Side-chain swaps in a minibinder against bacterial guanylate kinase

The surface covered by the binder on bacterial guanylate kinase was formed by helices, strands and loops, and was rich in charged and polar side chains. The starting binder had 64 residues, with an N-terminal loop leading into its helices.

Target sequence: MIEKDKQSNIFIISGPSGVGKDTLMDIVAENNSDIVHIAITATTRKPRSNETNGINHYFYNEIDFKNLIDQKLLIEWAKVYDNFYGVPYSEITENLNINKKVLLRVDVQGAKRLKNIIPHSKFIFINAESEDDLILRLKKRHENSDTDIQNRINQSKSEINEADWFDYIVINYPDKIDKAVEELTKLLGLLK

Starting binder sequence: MIDPYYDDDDPAERYLDRMEDMASRFPPDDPEGNFQYMKKIFGPKVGLSEEEQRAAFDAFIARR

A model of the two together, with the target as the first chain:
């Protein structure tokens, strides 16, 4: 559906939990809001009190979401716990048609599936400097929580093992987020 | 695909993650400027009111 030559303006961003991937993407998109778009996902989850349709997600009931599936309007979708999530084709094609670069925020499994669907897109992995750095970041964020930190650590290690097949790797070094922002911006073709 | 940890996060935890990621970028002598930057970049997406964002930011700075 998406033409091969247009896929080069699609960027698939993945990386382990805790690495600052979302922070980097939000900064880069805000700094370059005239030419960068982060794709907004569709979901059947009900909006939270301060969430806005078309900003956080496109919120649908299950019947309407199933219609999106049946009409093939989602590039990819999955059921996650009790809710459906999907990426609308319109979020990609409409923004490419107005000459924006489109960023997709996905986990490694989503990136693998997108590699089969839009293989000429650019696959970028955001990584920590080391596993120890990542573990420290994860522990600090869950410092006063009963969260099963070992499961989060194990998942992150598994995701890091997948970094090598991505086209590019950006390291978010401790205390150097501006450097990672600059590197991601350059990979989008936006710095000279 | 879709990152389920991102979507399952409580908005307050989401904002705390952003503050932790940005902590080294904030000069300690300009907390208001730091808050306005956080609000500009993350405020529309975080799922908290401005008052909630301010309260969370102030608490974060006080603990550091």
């Amino acid at each position: 559906m998406i033409e091969k030559d247009k896929q080069s303006n699609i960027f698939i961003i993945s990386g382990p939990s805790g690495v600052g991937k979302d922070t980097l993407m939000d900064i880069v998109a805000e700094n370059n809001s005239d030419i960068v778009h982060i794709a907004i996902t569709a979901t059947t989850r009900k909006p939270r009190s301060n969430e806005t349709n078309g900003i956080n997600h496109y919120f649908y009931n299950e019947i309407d979401f199933k219609n999106l599936i049946d009409q093939k309007l989602l590039i990819e979708w999955a059921k996650v716990y009790d809710n459906f999530y999907g990426v609308p084709y319109s979020e990609i094609t409409e923004n490419l048609n107005i000459n924006k670069k489109v960023l997709l925020r996905v986990d490694v499994q989503g990136a693998k599936r997108l590699k089969n669907i839009i293989p000429h897109s650019k696959f970028i992995f955001i990584n920590a400097e080391s596993e120890d750095d990542l573990i420290l970041r994860l522990k600090k964020r869950h410092e006063n929580s009963d969260t099963d930190i070992q499961n989060r650590i194990n998942q992150s290690k598994s995701e890091i093992n997948e970094a090598d097949w991505f086209d590019y790797i950006v390291i978010n070094y401790p205390d150097k987020i501006d450097k990672a922002v600059e590197e991601l911006t350059k990979l989008l073709g936006l710095l000279k | 695909m879709i990152d389920p940890y991102y979507d399952d996060d409580d908005p307050a935890e989401r904002y705390l993650d952003r503050m932790e990621d940005m902590a080294s970028r904030f000069p300690p002598d300009d907390p208001e400027g730091n808050f306005q930057y956080m609000k500009k970049i993350f405020g529309p997406k975080v799922g908290l009111s401005e008052e909630e964002q301010r309260a969370a930011f102030d608490a974060f700075i006080a603990r550091r």

All structures and outcomes described here came from computational models, and none was checked by experiment. Each candidate combined several swaps and was compared with the parent, the best design up to that point. Binder residues are identified by position, while labels such as D22 always denote target residues.

The first candidate changed Y to A at position 5, R to H at 18 and I to V at 41. The tyrosine had contacted R152 and Q155, the arginine had rested on D22 and T23 and paired with D26, and the isoleucine had covered D26, I27 and E30. This was a better predicted binder and became the parent. Alanine gave up most of the tyrosine's contacts, histidine hydrogen-bonded to T23, and valine covered the same patch. Smaller side chains may have seated the binder better, as its N-terminus also gained hydrogen bonds.

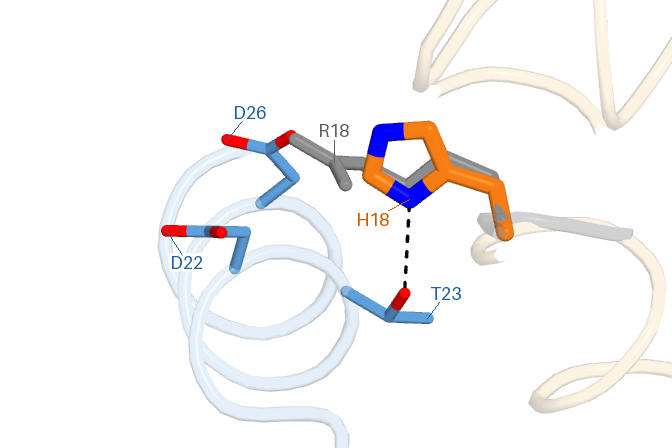
R to H at position 18 beside D22, T23 and D26, with the old side chain gray, the new one orange and target residues blue. In every panel, a dashed line is a polar contact in that particular model; the text goes by what most predictions agree on, which may be fewer bonds.

The second candidate changed E to H at position 13, L to A at 48 and R to A at 64. The glutamate had hydrogen-bonded to S145, the leucine had grazed N50, and the arginine had no stable contact. A much weaker binder was expected. Histidine bonded to the R141 backbone instead, and an acid may have suited this arginine-bearing region better.

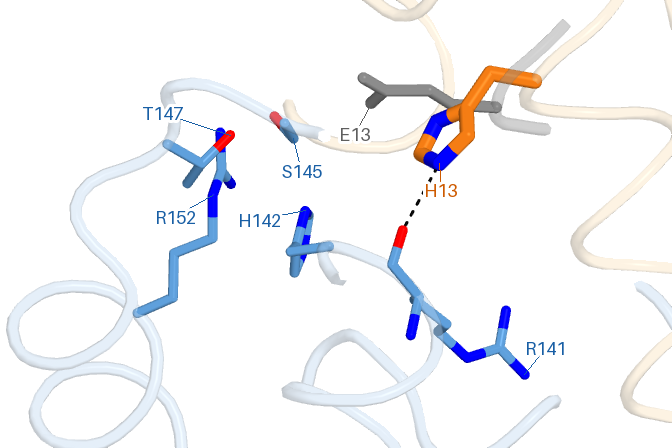
E to H at position 13, with R141, H142, S145 and R152.

The third candidate restored R for H at position 18 and I for V at 41, both against the helix bearing T23. It also changed Y to L at 37 and P to R at 44, which had brushed I27 and the I55 loop, respectively. The set was predicted to be harmless but was not retained. Arginine at 18 paired with D22 and isoleucine covered the same patch as valine, suggesting that both sites accepted either residue.

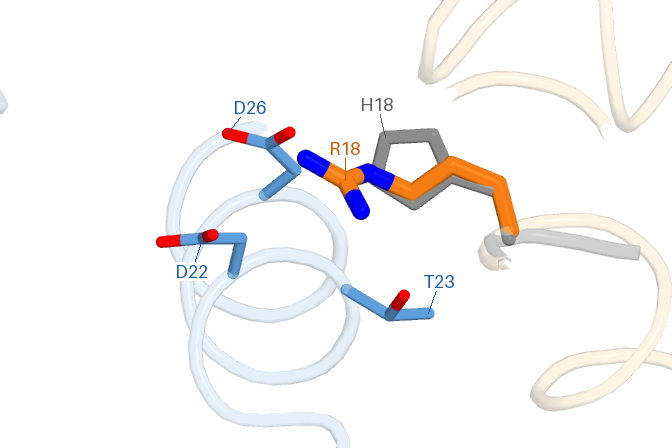
H to R at position 18, with D22, T23 and D26.

The fourth candidate changed V to R at position 41, E to H at 52 and R to Y at 64. Valine had covered D26, I27 and E30, while the other two had little or no contact. It was a far poorer predicted binder. Arginine reached only E30, and the neighboring positions 40 and 42 lost their hold on E30 and I27. Despite the nearby acids, this patch seemed to need nonpolar packing.

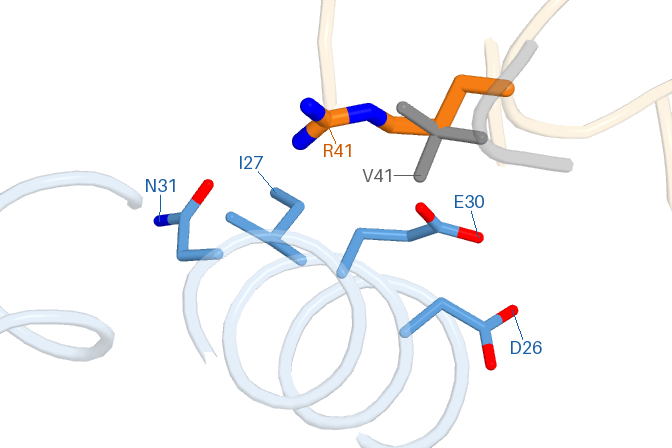
V to R at position 41, with D26, I27, E30 and N31.

In the fifth candidate, D became A at position 21, R became M at 25 and K became Y at 45. These residues had formed, respectively, bonds to T23 and R141, a salt bridge with D178, and a backbone hydrogen bond to N56. Predicted binding was essentially unchanged, and the parent stayed. Alanine still touched T23, methionine lay on I177 and D178, and tyrosine kept the backbone bond while reaching I55. Both salt bridges appeared dispensable, although the aspartate at 17 now paired with R141 and may have compensated.

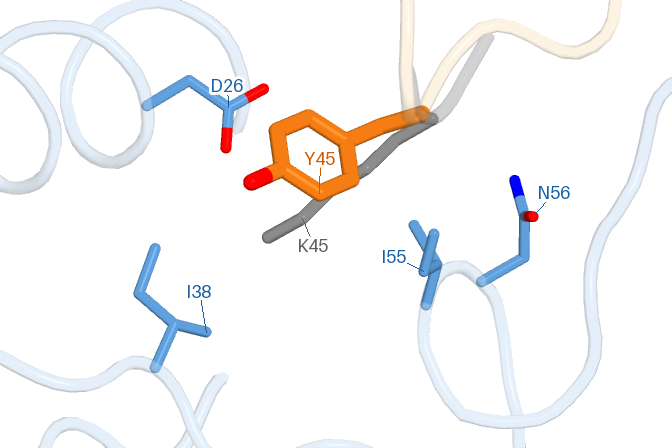
K to Y at position 45, with D26, I38, I55 and N56.

The sixth candidate changed D to Y at position 3, M to L at 22, S to A at 24 and R to Y at 64. The first three had contacted K21, the T23 and I27 pair, and D175, respectively, and the last was free. The swaps were expected to be harmless, without displacing the parent. The binder shifted and lost N-terminal hydrogen bonds, while tyrosine at 3 made only glancing contacts. Leucine additionally reached I177 and alanine stayed on D175, perhaps offsetting the losses.

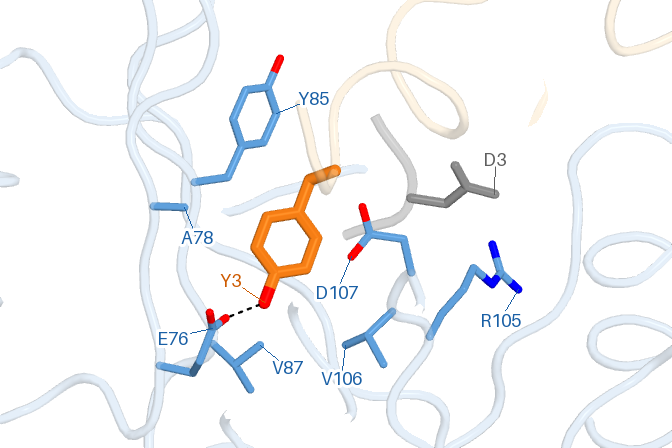
D to Y at position 3, with E76, A78, Y85, R105 and D107.

The seventh candidate changed P to A at position 11, S to M at 24 and R to K at 64. Proline had leaned on R48, serine had bonded to the D175 backbone, and arginine was unengaged. This combination was predicted to be harmful. Alanine lost R48, and methionine touched D175 without the hydrogen bond. Since that bond had just proved expendable, the missing proline or the methionine's bulk was the likelier cause.

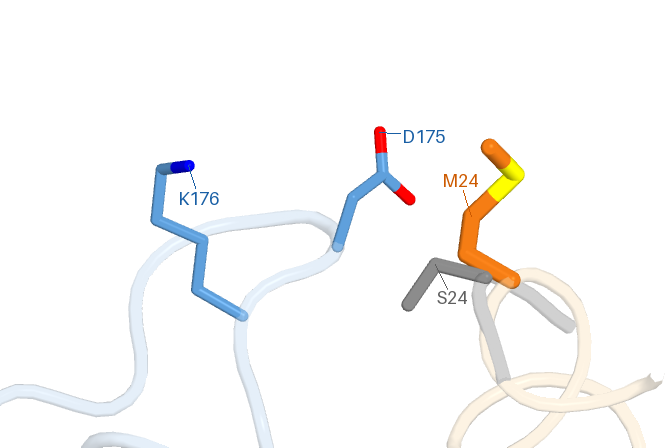
S to M at position 24, with D175 and K176.

The eighth candidate changed Y to K at position 6, D to Y at 17 and V to R at 41. Tyrosine had rested on D22, aspartate had skimmed T23 and R141, and valine had occupied the I27 patch. The result was a much poorer predicted binder. No reliable binding mode emerged, so contacts could not explain it, though arginine at 41 had accompanied a large decline before.

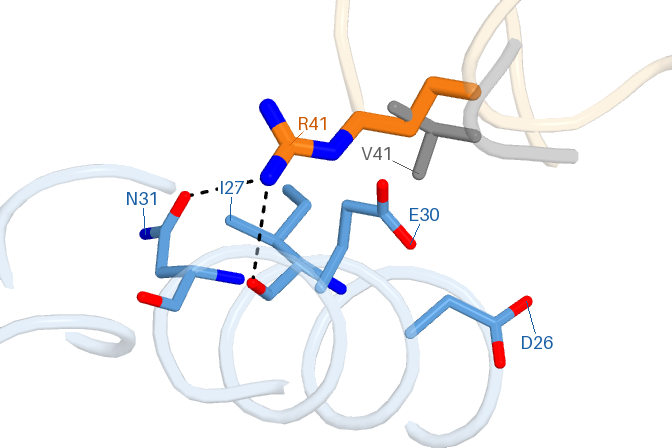
V to R at position 41 in the eighth candidate, with D26, I27, E30 and N31.

The ninth candidate changed Y to F at position 6, L to R at 16, R to M at 25 and P to E at 44. Tyrosine had contacted D22 and arginine I177 and D178, while the other two were peripheral. It was expected to bind about as well as the parent, which was kept. Phenylalanine remained on D22, methionine remained on I177, and glutamate reached I55. The tyrosine hydroxyl was apparently unnecessary.

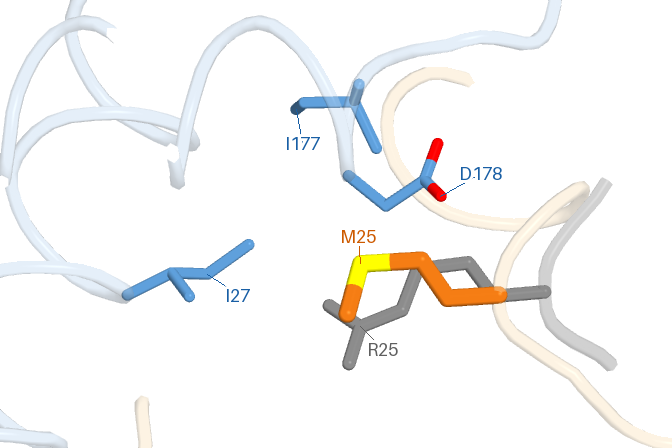
R to M at position 25, with I27, I177 and D178.

The tenth candidate changed P to A at position 4, D to L at 8 and D to M at 9. Proline had touched V80 and D107, and the aspartates had met Y81 and R152, respectively. These swaps were predicted to be helpful and were carried forward. Alanine kept V80, leucine lay against Y81, and methionine only brushed R48. A nonpolar partner plausibly suited the Y81 ring better than an acid, although that swap was not tested alone.

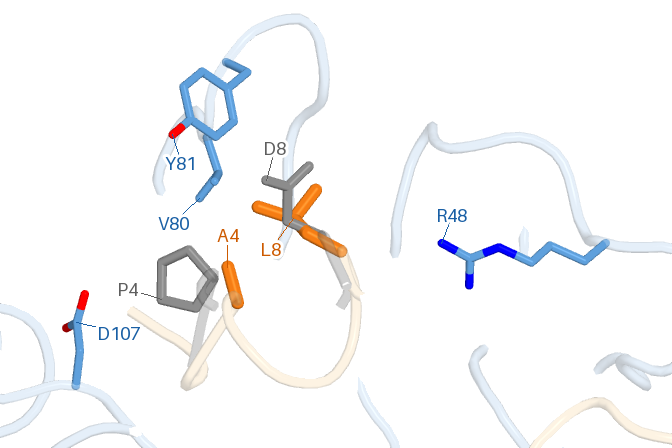
P to A at position 4 and D to L at 8, with R48, V80, Y81 and D107.

The eleventh candidate changed D to F at position 7, E to W at 20, D to Q at 21 and L to H at 48. The aspartate at 7 had paired with R45 and hydrogen-bonded to R48, H57 and Y85. Positions 20 and 21 had contacted R141, and 48 had grazed N50. Predicted binding was far weaker. Tryptophan moved to K140 and glutamine found new hydrogen bonds, but phenylalanine merely leaned on H57 and R105. Loss of the aspartate's polar network was the most plausible cause.

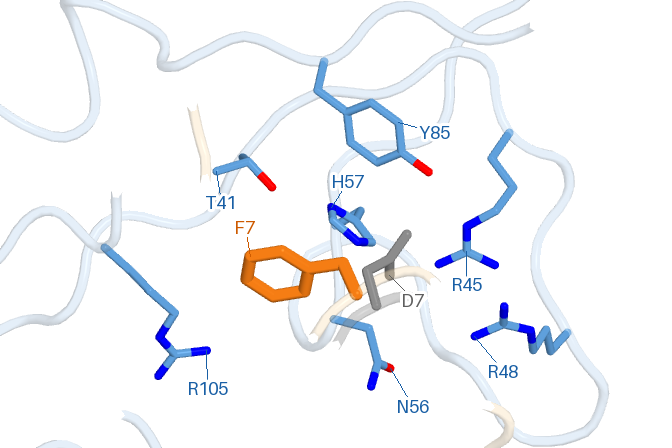
D to F at position 7, with R45, R48, H57, Y85 and R105.

In the twelfth candidate, L became R at position 16, R became L at 25 and S became T at 49. Only the old arginine had substantial contacts, with I177 and D178. The set was predicted to be harmless, and the parent stood. Leucine at 25 touched both residues while the other swaps stayed marginal, again suggesting that packing could replace the salt bridge.

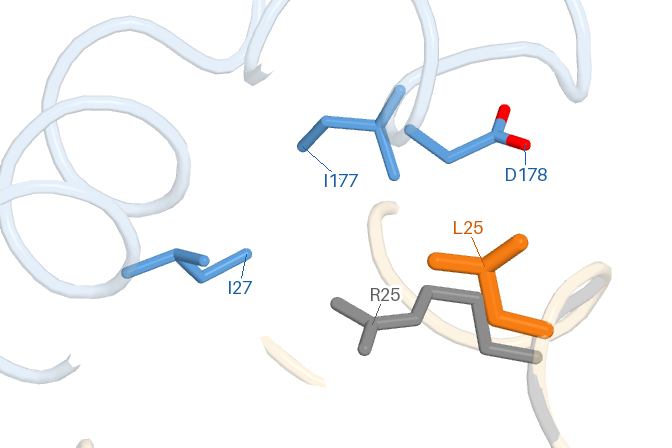
R to L at position 25, with I27, I177 and D178.

The thirteenth candidate changed D to M at position 3, A to P at 4, M to A at 22 and R to L at 25. Aspartate had engaged K21, R105 and V106, alanine V80, methionine T23, and arginine I177 and D178. It was expected to be a stronger binder and became the parent. Positions 3 and 4 let go of the target, alanine at 22 made only light contact, and leucine kept I177 and D178. The glutamate at 13 gained packing against H142, but the contacts did not clearly explain the improvement.

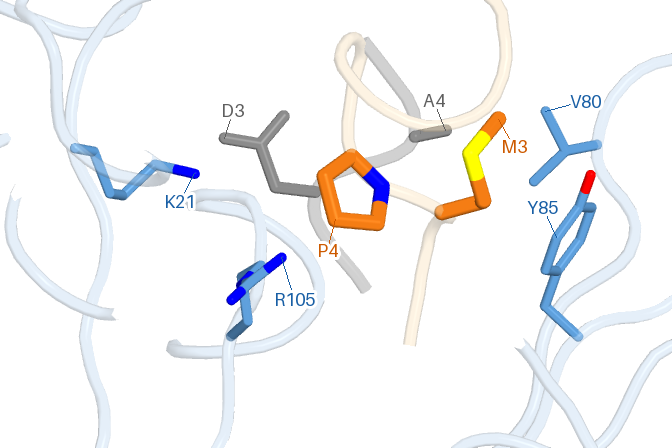
D to M at position 3 and A to P at 4, with K21, V80, Y85 and R105, and the old binder superposed on the new pose.

The fourteenth candidate changed K to R at position 40, V to A at 41 and L to V at 48. Lysine had paired with E30, valine had covered the I27 patch, and leucine had grazed N50. The swaps were predicted to be very harmful. Arginine preserved the salt bridge, but alanine lost D26 and I27, and was probably too small to fill the site.

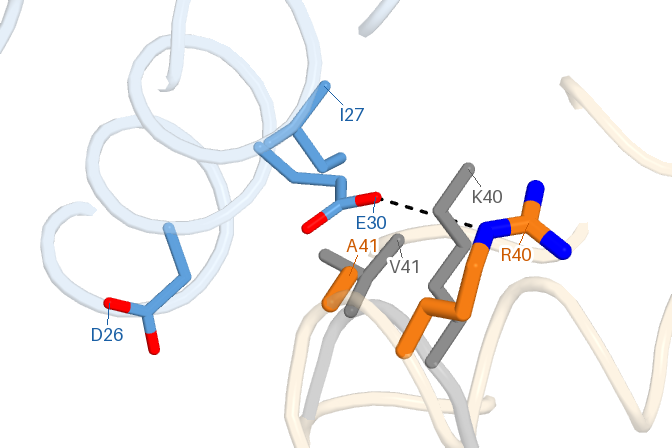
V to A at position 41 and K to R at 40, with D26, I27 and E30.

The fifteenth candidate changed P to M at position 11, E to R at 13 and R to L at 14. Proline had rested on R48, glutamate had bonded to H142 and R152, and arginine had paired with E51. This was a much poorer predicted binder. The binder shifted, methionine moved to N50, positions 13 and 14 disengaged, and positions 6 and 8 lost their packing. Charge reversal near R152 and loss of the E51 pair probably both contributed.

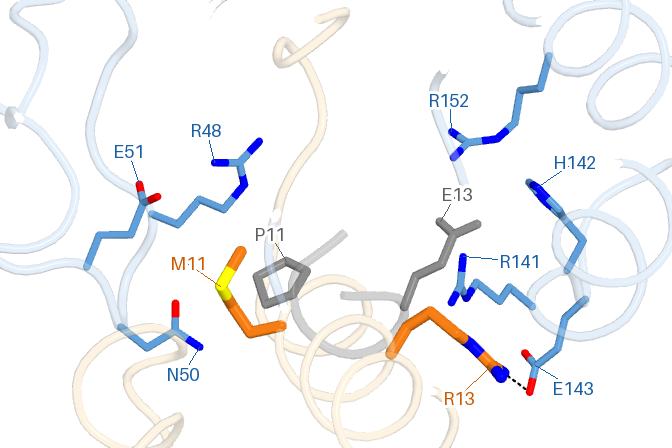
E to R at position 13 and P to M at 11, with R48, N50, E51, H142 and R152.

The sixteenth candidate changed M to L at position 1, E to T at 13, R to A at 14 and A to P at 22. Positions 1 and 22 had made only light contacts, while 13 and 14 had held R152 and E51. A far weaker binder was expected. Leucine gained V80 and D107 and proline touched T23, but positions 13 and 14 detached and position 21 lost T23 and R141. The missing salt bridges, and possibly helix distortion by proline, were likely responsible.

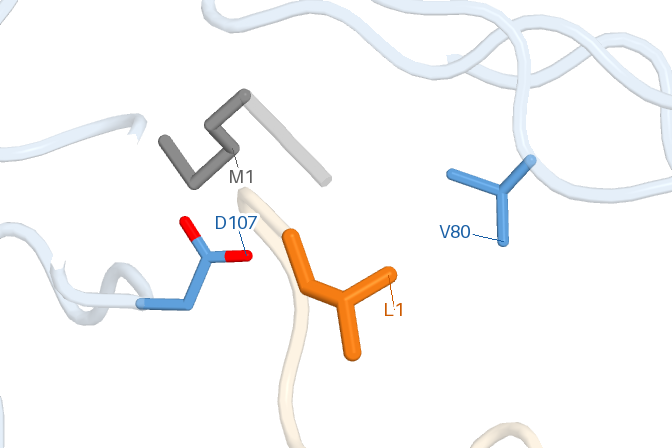
M to L at position 1, with V80 and D107, and the old binder superposed on the new pose.

The best design overall was the thirteenth candidate, a far better predicted binder than the start, with a confidently modelled interface. It carried M at position 3, A at 5, L at 8, M at 9, H at 18, A at 22, L at 25 and V at 41.

Final binder sequence: MIMPAYDLMDPAERYLDHMEDAASLFPPDDPEGNFQYMKKVFGPKVGLSEEEQRAAFDAFIARR

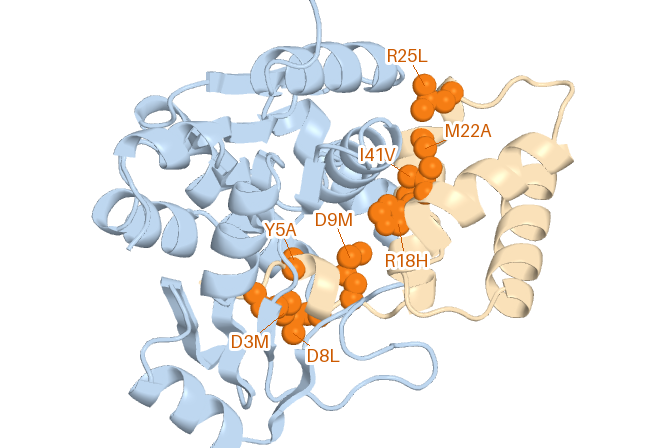
The final complex, with the target pale blue, the binder pale orange and side chains that differ from the start as orange spheres.

Because swaps were always combined, preferences at single positions remained inferences. The predictions favored matched charges along the binder's first loop and helix: aspartate at 7 for R45, H57 and Y85, glutamate at 13 for H142 and R152, and arginine at 14 for E51. They also favored an aromatic ring at 6 against D22, leucine at 8 against Y81, proline at 11 against R48, and valine or isoleucine at 41 over I27, beside the retained phenylalanine at 42. Histidine or arginine served at 18, and nonpolar packing on I177 sufficed at 25. The changes to avoid were arginine or alanine at 41, removal of the charges at 7, 13 or 14, and possibly proline at 22 or bulk at 24. Every replacement of the leucine at 48 also accompanied a large predicted decline, so keeping it appeared prudent despite its minimal target contact.